This site poses a problem of mixed chemistry: greasy leucine and phenylalanine side chains lie beside a cluster of acids, with basic residues close by. The target is a polymerase nucleotidyl transferase domain-containing protein from an Actinomycetes bacterium, and the binder is a nanobody. All structures and binding effects here are computed rather than measured, and may be mistaken.

Target sequence: MGLRRQPRRLGRLSGPVGRRVRRHRHDLVAAAADHRVKNLRMFGSVARGEDRPDSDVDPLADLPPGLSLFGLGKVEAELEAILGSRVDLIPAGDLKPGARARAERDLVAL

Starting nanobody: QVQLVESGGGLVQAGGSLRLSCAASGSISRIHAMGWYRQAPGKQRELVAAISYNGITEYADSVKGRFTISRDNAKNTVYLQMNSLKPGDTAVYYCNLGKREGGTLVDYWGQGTQVTVSS

Backbone model:
């Protein structure tokens, strides 16, 4: 099967926070998956390699149905501890069409 | 340490209203959310309403349209306005604060306030 697949573009995670995301990506994906959070994707300055050492990380993700505010906070706290930076997950379903289009141009799948 | 002080419970007739307050003090950095849970005798504690630090609200289906959670400008106090109360709302109501700490969300609880709705 000669499927065409986009590479993950992990090399684009070239800034100081982006490199930590790349280094810890398997742990981040595993922690998210334990909470049924899927398809973690970086976008914005982190995805473009334009992040600063103090940049927050706001990954896009697919959240399970019925995840509560407290459940989301628990996932974010776990990712934050792994990464060493503030993490606020953005549900993919919450993006407005214009913001989605801009985010999709920059996506780096983990 | 976080201290939560609740007030506003009591006895009320069905159809009546109560307003609960919960003030947080102590080590209150990195708050994710505050809210209210309730527990009736012989039942498990259940979420009633929550509000995140950036104002997103969540309600149990059984209270939607009747209860409203809000925060004041100090951001350390939450209120639960309870309208159209039913006997099934009778429970001990607990304030909860979820704080990001140590790679998880740590829960802090108030001591609870009794709400009794008579028919």
């Amino acid at each position: 099967m000669g499927l065409r697949r986009q590479p993950r573009r992990l090399g684009r995670l070239s800034g100081p926070v982006g490199r930590r995301v790349r280094r810890h990506r398997h742990d981040l994906v595993a922690a998210a998956a334990d909470h049924r959070v899927k398809n973690l994707r970086m976008f914005g300055s982190v995805a473009r390699g334009e992040d600063r050492p103090d940049s927050d990380v706001d990954p896009l993700a697919d959240l399970p149905p019925g995840l509560s505010l407290f459940g989301l906070g628990k996932v974010e706290a776990e990712l934050e501890a792994i990464l060493g930076s503030r993490v606020d997950l953005i549900p993919a379903g919450d993006l407005k069409p214009g913001a989605r289009a801009r985010a999709e141009r920059d996506l780096v799948a983990l | 340490q976080v201290q939560l002080v609740e007030s506003g419970g009591g006895l009320v007739q069905a159809g009546g209203s109560l307003r609960l307050s919960c003030a947080a003090s102590g080590s209150i950095s990195r708050i994710h959310a505050m809210g209210w849970y309730r527990q009736a005798p012989g039942k498990q504690r259940e979420l009633v309403a929550a509000i995140s630090y950036n104002g997103i609200t969540e309600y149990a289906d059984s209270v939607k349209g009747r209860f409203t959670i809000s925060r004041d400008n100090a951001k350390n106090t939450v209120y639960l306005q309870m309208n159209s109360l039913k006997p099934g709302d009778t429970a001990v109501y607990y304030c909860n604060l979820g704080k990001r700490e140590g790679g998880t969300l740590v829960d802090y609880w108030g001591q609870g306030t009794q709400v009794t709705v008579s028919s």

Numbering is sequential along each chain, not an antibody scheme, and residues are the binder's unless marked as the target's. Each variant is compared with its parent, the best design so far.

## Variant 1

Q: What happens on changing asparagine 96 to tryptophan and arginine 100 to tyrosine, both in the CDR3 binding loop?

A: The pair is predicted to destabilize the complex greatly and is dropped. In the parent, Asn96 touches target Phe70, while Arg100 forms salt bridges with target Glu76, Glu80 and Asp88. The variant cannot be placed reliably, so crowding by either ring is only a guess.

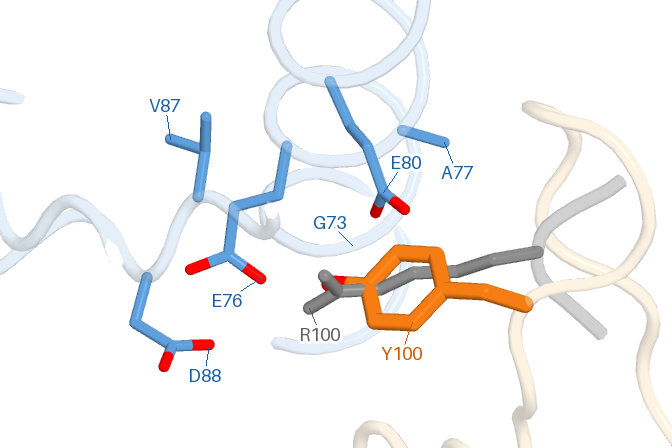
Arginine 100 to tyrosine near target Glu76, Glu80 and Asp88, with the old side chain gray, the new one orange and target residues blue. Throughout, dashed lines are the polar contacts of just the one model drawn; a bond that most other predictions lack is treated as absent in the text.

## Variant 2

Q: What about alanine 33 to leucine in CDR1, with leucine 105 to alanine in CDR3?

A: A large predicted loss leaves the parent in place. Both original residues touch target Phe70, and Leu105 also covers target Gly73 and Lys74. No dependable arrangement emerges; Leu33 may be too bulky, or Ala105 too small.

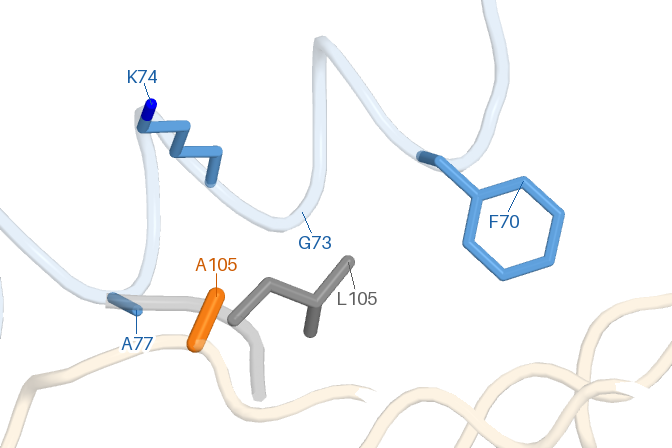
Leucine 105 to alanine, overlaid on the parent's pose, near target Phe70, Gly73 and Lys74.

## Variant 3

Q: How does arginine 100 to serine fare alone?

A: It is predicted to stabilize the complex and is kept. Arginine's salt bridges and its hydrogen bond to the target Val87 backbone disappear, but Ser100 touches target Ala77 and hydrogen-bonds to target Glu80. Meanwhile His32 trades a bond to the target Leu69 backbone for one to target Glu76, and Arg30 and Ile31 reach target Arg86. The shorter side chain may give CDR1 room to settle.

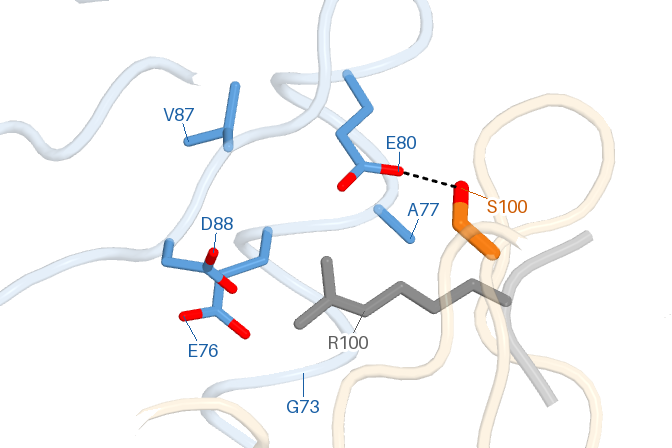
Arginine 100 to serine near target Glu76, Ala77 and Glu80.

## Variant 4

Q: What follows from histidine 32 to alanine in CDR1 and isoleucine 56 to aspartate in CDR2?

A: The variant is far less likely to bind, by the model, and is discarded. His32 hydrogen-bonds to target Glu76 and Glu80, which alanine's side chain cannot do. Ile56 rests on target Leu69 and Pro91, nonpolar neighbors ill suited to a charge. Without a trustworthy structure, either mutation could be responsible.

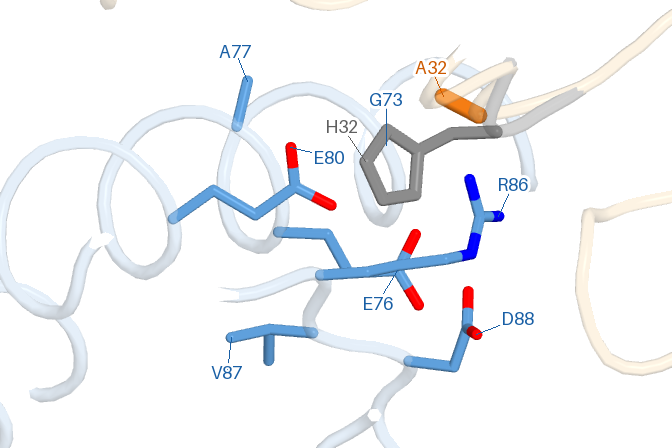
Histidine 32 to alanine, overlaid on the parent's pose, near target Glu76 and Glu80.

## Variant 5

Q: Within CDR2, what do tyrosine 53 to arginine and isoleucine 56 to leucine do?

A: They bring a predicted gain, and both carry forward. Tyr53 lies against target Arg86. Arg53 stays there despite the like charge, adding salt bridges to target Glu76, Glu80 and Asp88 and a hydrogen bond to the target Val87 backbone. Leu56 keeps isoleucine's contacts. The charge pairing plausibly outweighs contacts lost by Arg30, Ile31 and Ser100, though neither mutation is tested alone.

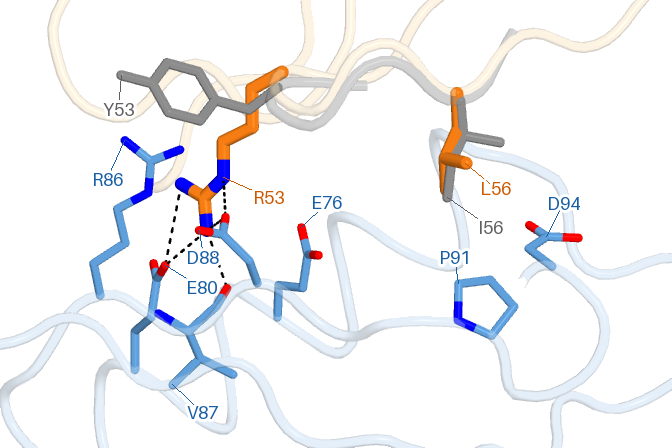
Tyrosine 53 to arginine and isoleucine 56 to leucine near target Glu76, Glu80, Arg86, Asp88 and Pro91.

## Variant 6

Q: What is the effect of leucine 105 to asparagine?

A: This is a predicted loss, so leucine stays. Asn105 touches target Lys74 and bonds to its backbone, but gives up leucine's packing against target Phe70 and Gly73. His32 also loses its hydrogen bonds to the acids. New contacts elsewhere, including a salt bridge from Asp107 to target Lys74, apparently cannot compensate.

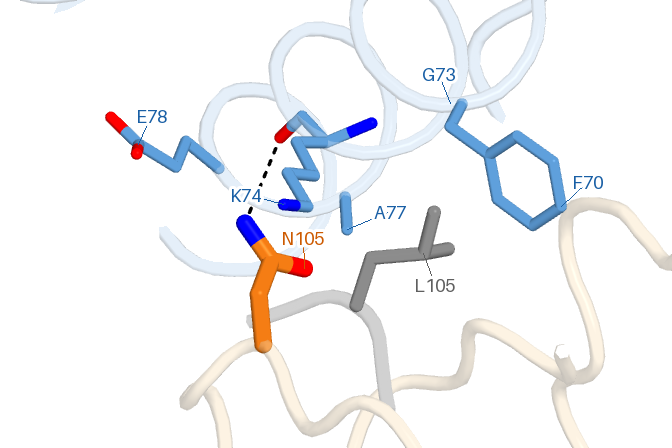
Leucine 105 to asparagine near target Phe70, Gly73 and Lys74.

## Variant 7

Q: What if CDR3 takes asparagine 96 to aspartate and glycine 98 to arginine?

A: The complex is predicted to be strongly destabilized, and neither is kept. Arg98 reaches target Phe70, which glycine only grazes, but position 96, Ala33 and Ala50 all lose that ring. Charges beside it may disrupt the nonpolar packing.

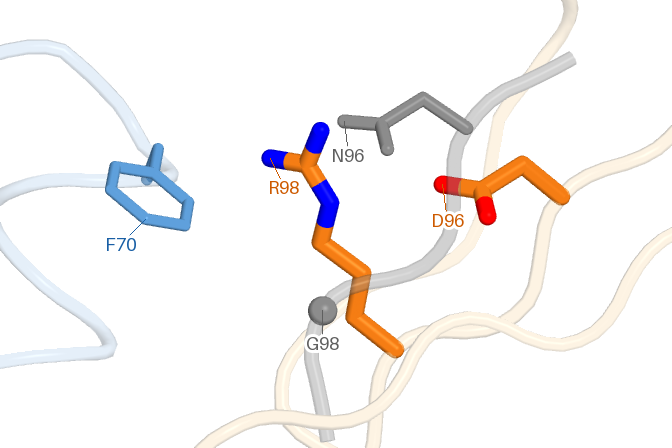
Glycine 98 to arginine and asparagine 96 to aspartate beside target Phe70.

## Variant 8

Q: How does glycine 103 to arginine, also in CDR3, compare?

A: Predicted binding is about the same, and the parent stays. Gly103 skirts target Ala77, Glu78 and Ala81. Arg103 rests on target Ala81 without forming a salt bridge, suggesting a tolerant edge of the interface.

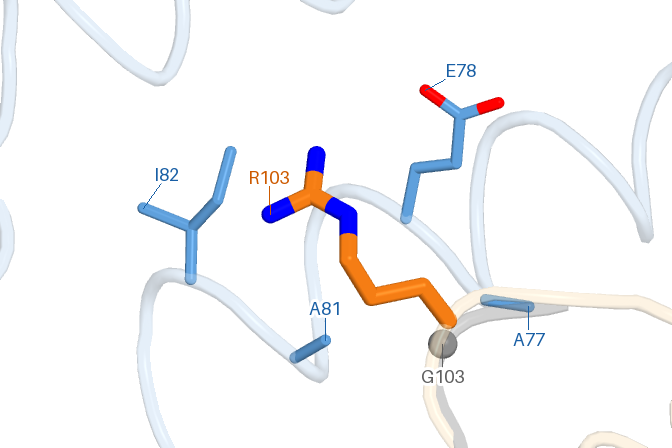
Glycine 103 to arginine near target Ala77, Glu78 and Ala81.

## Variant 9

Q: What comes of glycine 35 to arginine in CDR1, with arginine 53 to glutamate?

A: The predicted loss is large, and both are dropped. Glu53 would face the target acids that Arg53 pairs with, while Arg35 adds bulk where glycine just brushes target Phe70. Repulsion and crowding are both plausible, but the model finds no reliable placement.

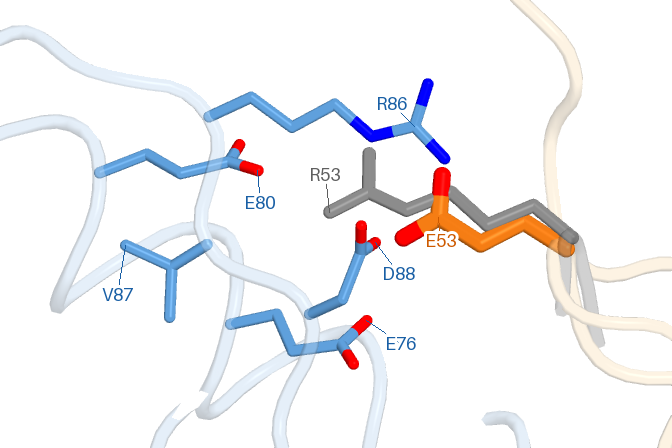
Arginine 53 to glutamate, overlaid on the parent's pose, near target Glu76, Glu80 and Asp88.

## Variant 10

Q: And isoleucine 51 to phenylalanine in CDR2, with leucine 97 to isoleucine in CDR3?

A: By the model, binding is about as likely as before, so the parent remains. Before and after, position 51 hardly meets target Leu69, and position 97 hardly meets target Phe70. Arg53 loses its bridge to target Glu76 at little apparent cost.

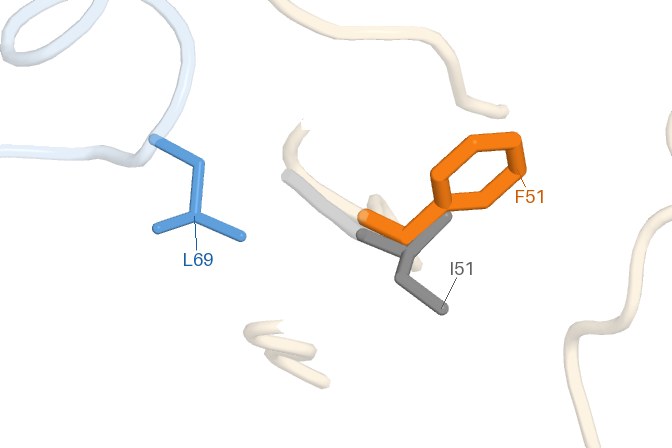
Isoleucine 51 to phenylalanine near target Leu69.

## Variant 11

Q: What does changing serine 100 to arginine do in this parent?

A: It is predicted to destabilize the complex sharply, and serine stays. Ser100 touches only target Ala77, whereas Arg100 regains its salt bridges and backbone bond; Leu56 loses target Pro91. Arg53 already uses those same polar partners, so the arginines may compete. More contacts need not mean better predicted binding.

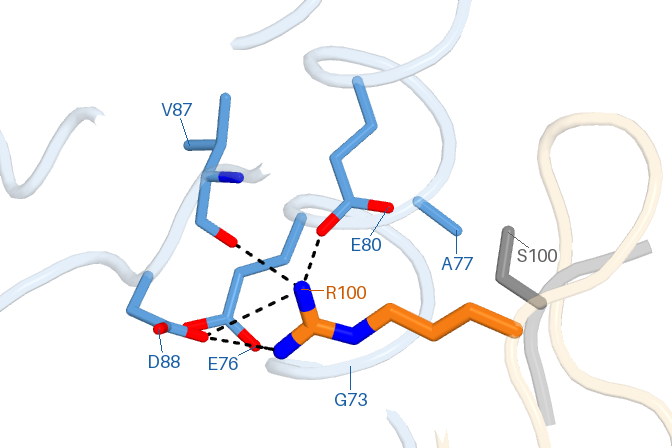
Serine 100 to arginine near target Glu76, Glu80, Val87 and Asp88.

## Variant 12

Q: How do histidine 32 to arginine and glycine 103 to aspartate fare?

A: They give a large predicted loss and are set aside. Arg32 replaces histidine's hydrogen bonds with salt bridges to target Glu76 and Glu80, but Arg53 loses its bridge to the former and Ser100 leaves target Ala77. Asp103 remains peripheral. Arginine may crowd its neighbors, or aspartate may repel target Glu78.

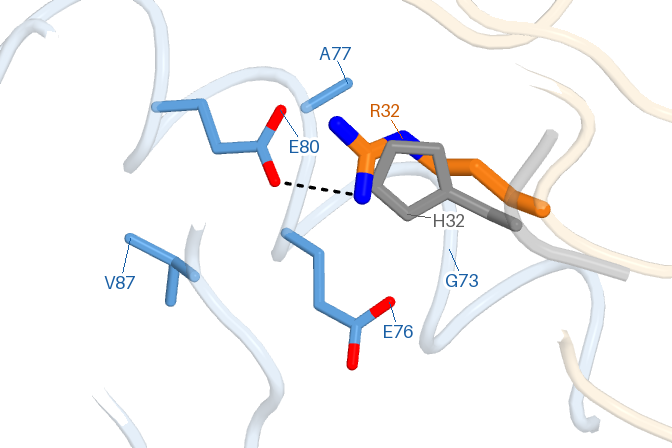
Histidine 32 to arginine near target Glu76, Ala77 and Glu80.

## Variant 13

Q: What about histidine 32 to lysine, with aspartate 107 to glutamate in CDR3?

A: This variant is more likely to bind, by the model, and becomes the parent. Lys32 turns histidine's hydrogen bonds into salt bridges and also reaches target Asp88 and the target Val87 backbone. Arg53 yields target Glu76, Glu80 and Val87, gaining a bridge to target Asp56. Glu107 lies against target Phe70, which aspartate scarcely reaches. Either mutation may contribute.

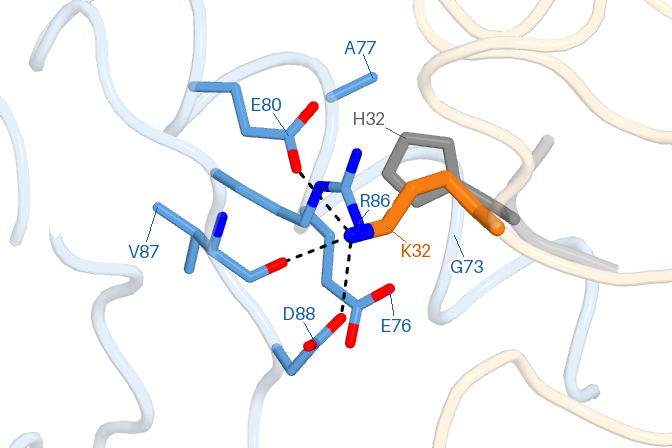
Histidine 32 to lysine near target Glu76, Glu80, Val87 and Asp88.

## Variant 14

Q: What happens with serine 52 to leucine in CDR2?

A: Binding becomes far less likely, by the model, and serine is retained. Leu52 keeps serine's contact with target Leu69 and adds target Leu72, while Lys32 loses target Gly73. These small shifts do not explain so large a drop.

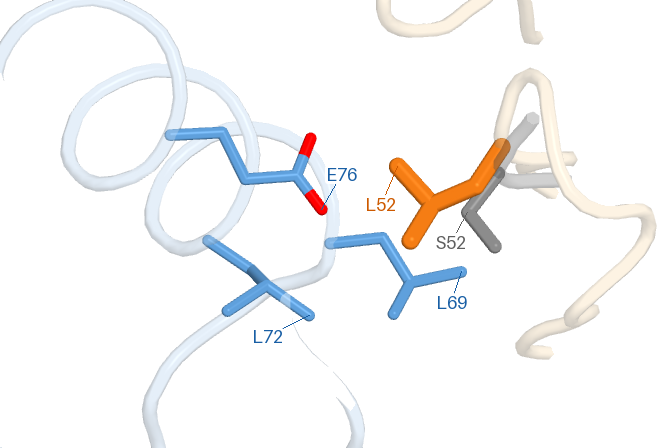
Serine 52 to leucine near target Leu69 and Leu72.

## Variant 15

Q: In CDR1, what follows from arginine 30 to asparagine and alanine 33 to valine?

A: Together they are predicted to stabilize the complex, and both are kept. Asn30 replaces a salt bridge to target Glu80 with a hydrogen bond and touches target Arg86. Val33 keeps target Phe70 and adds target Leu69, which Ser52 releases. Less crowding of positive charge, fuller nonpolar packing, or both may be responsible.

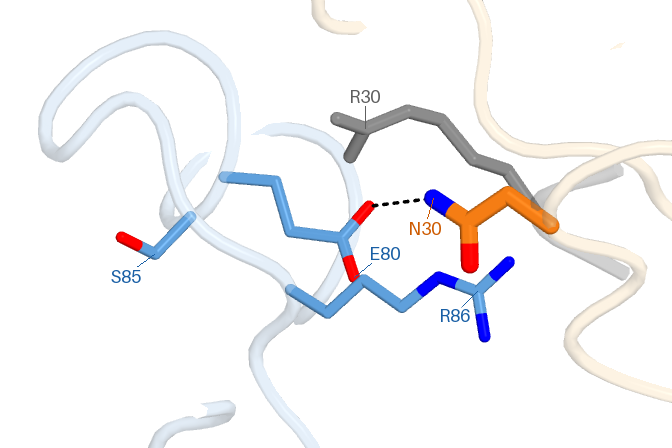
Arginine 30 to asparagine near target Glu80 and Arg86.

## Variant 16

Q: What do asparagine 96 to tyrosine and glycine 98 to leucine do?

A: The result is a predicted loss, and the parent stands. Leu98 gains contact with target Phe70, but Tyr96 makes less than asparagine does, and Val33 loses the ring. The added bulk may displace existing packing.

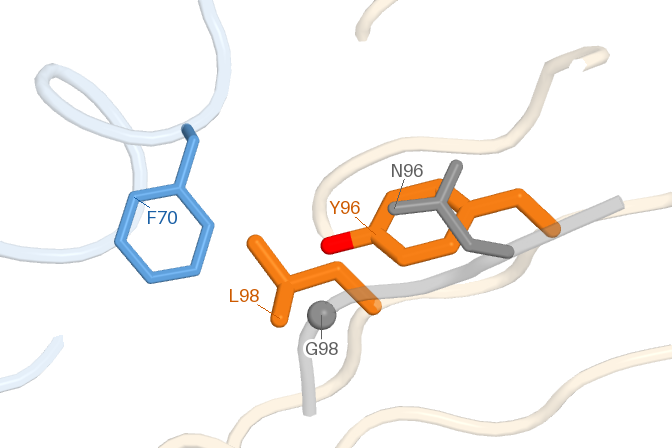
Asparagine 96 to tyrosine and glycine 98 to leucine beside target Phe70.

## The resulting design

Variant 15 is the overall best, with a confidently modelled interface and a large predicted gain over the start. It carries Asn30, Lys32, Val33, Arg53, Leu56, Ser100 and Glu107.

Final sequence: QVQLVESGGGLVQAGGSLRLSCAASGSISNIKVMGWYRQAPGKQRELVAAISRNGLTEYADSVKGRFTISRDNAKNTVYLQMNSLKPGDTAVYYCNLGKSEGGTLVEYWGQGTQVTVSS

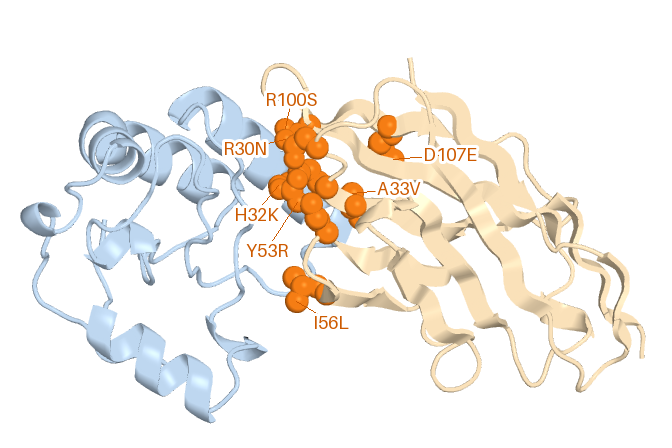
The whole final complex, with the target pale blue, the binder pale orange and side chains that differ from the start as orange spheres.

At the target's acidic cluster of Glu76, Glu80 and Asp88, the predictions favor well-placed positive charge: Lys32 at the center, Arg53 alongside, and small neutral hydrogen-bonding residues at 30 and 100. Over target Leu69 and Phe70, they favor modest nonpolar side chains, namely Val33, Ala50, Leu56 and Leu105. Asn96 and Glu107 flank the ring, and Glu58 bonds to the target Leu69 backbone.

Single mutations in the model argue against arginine at 100, asparagine at 105 and leucine at 52. Paired mutations, where blame is less certain, also caution against acids at 53 or 56, alanine or arginine at 32, and added bulk or charge at 96 and 98.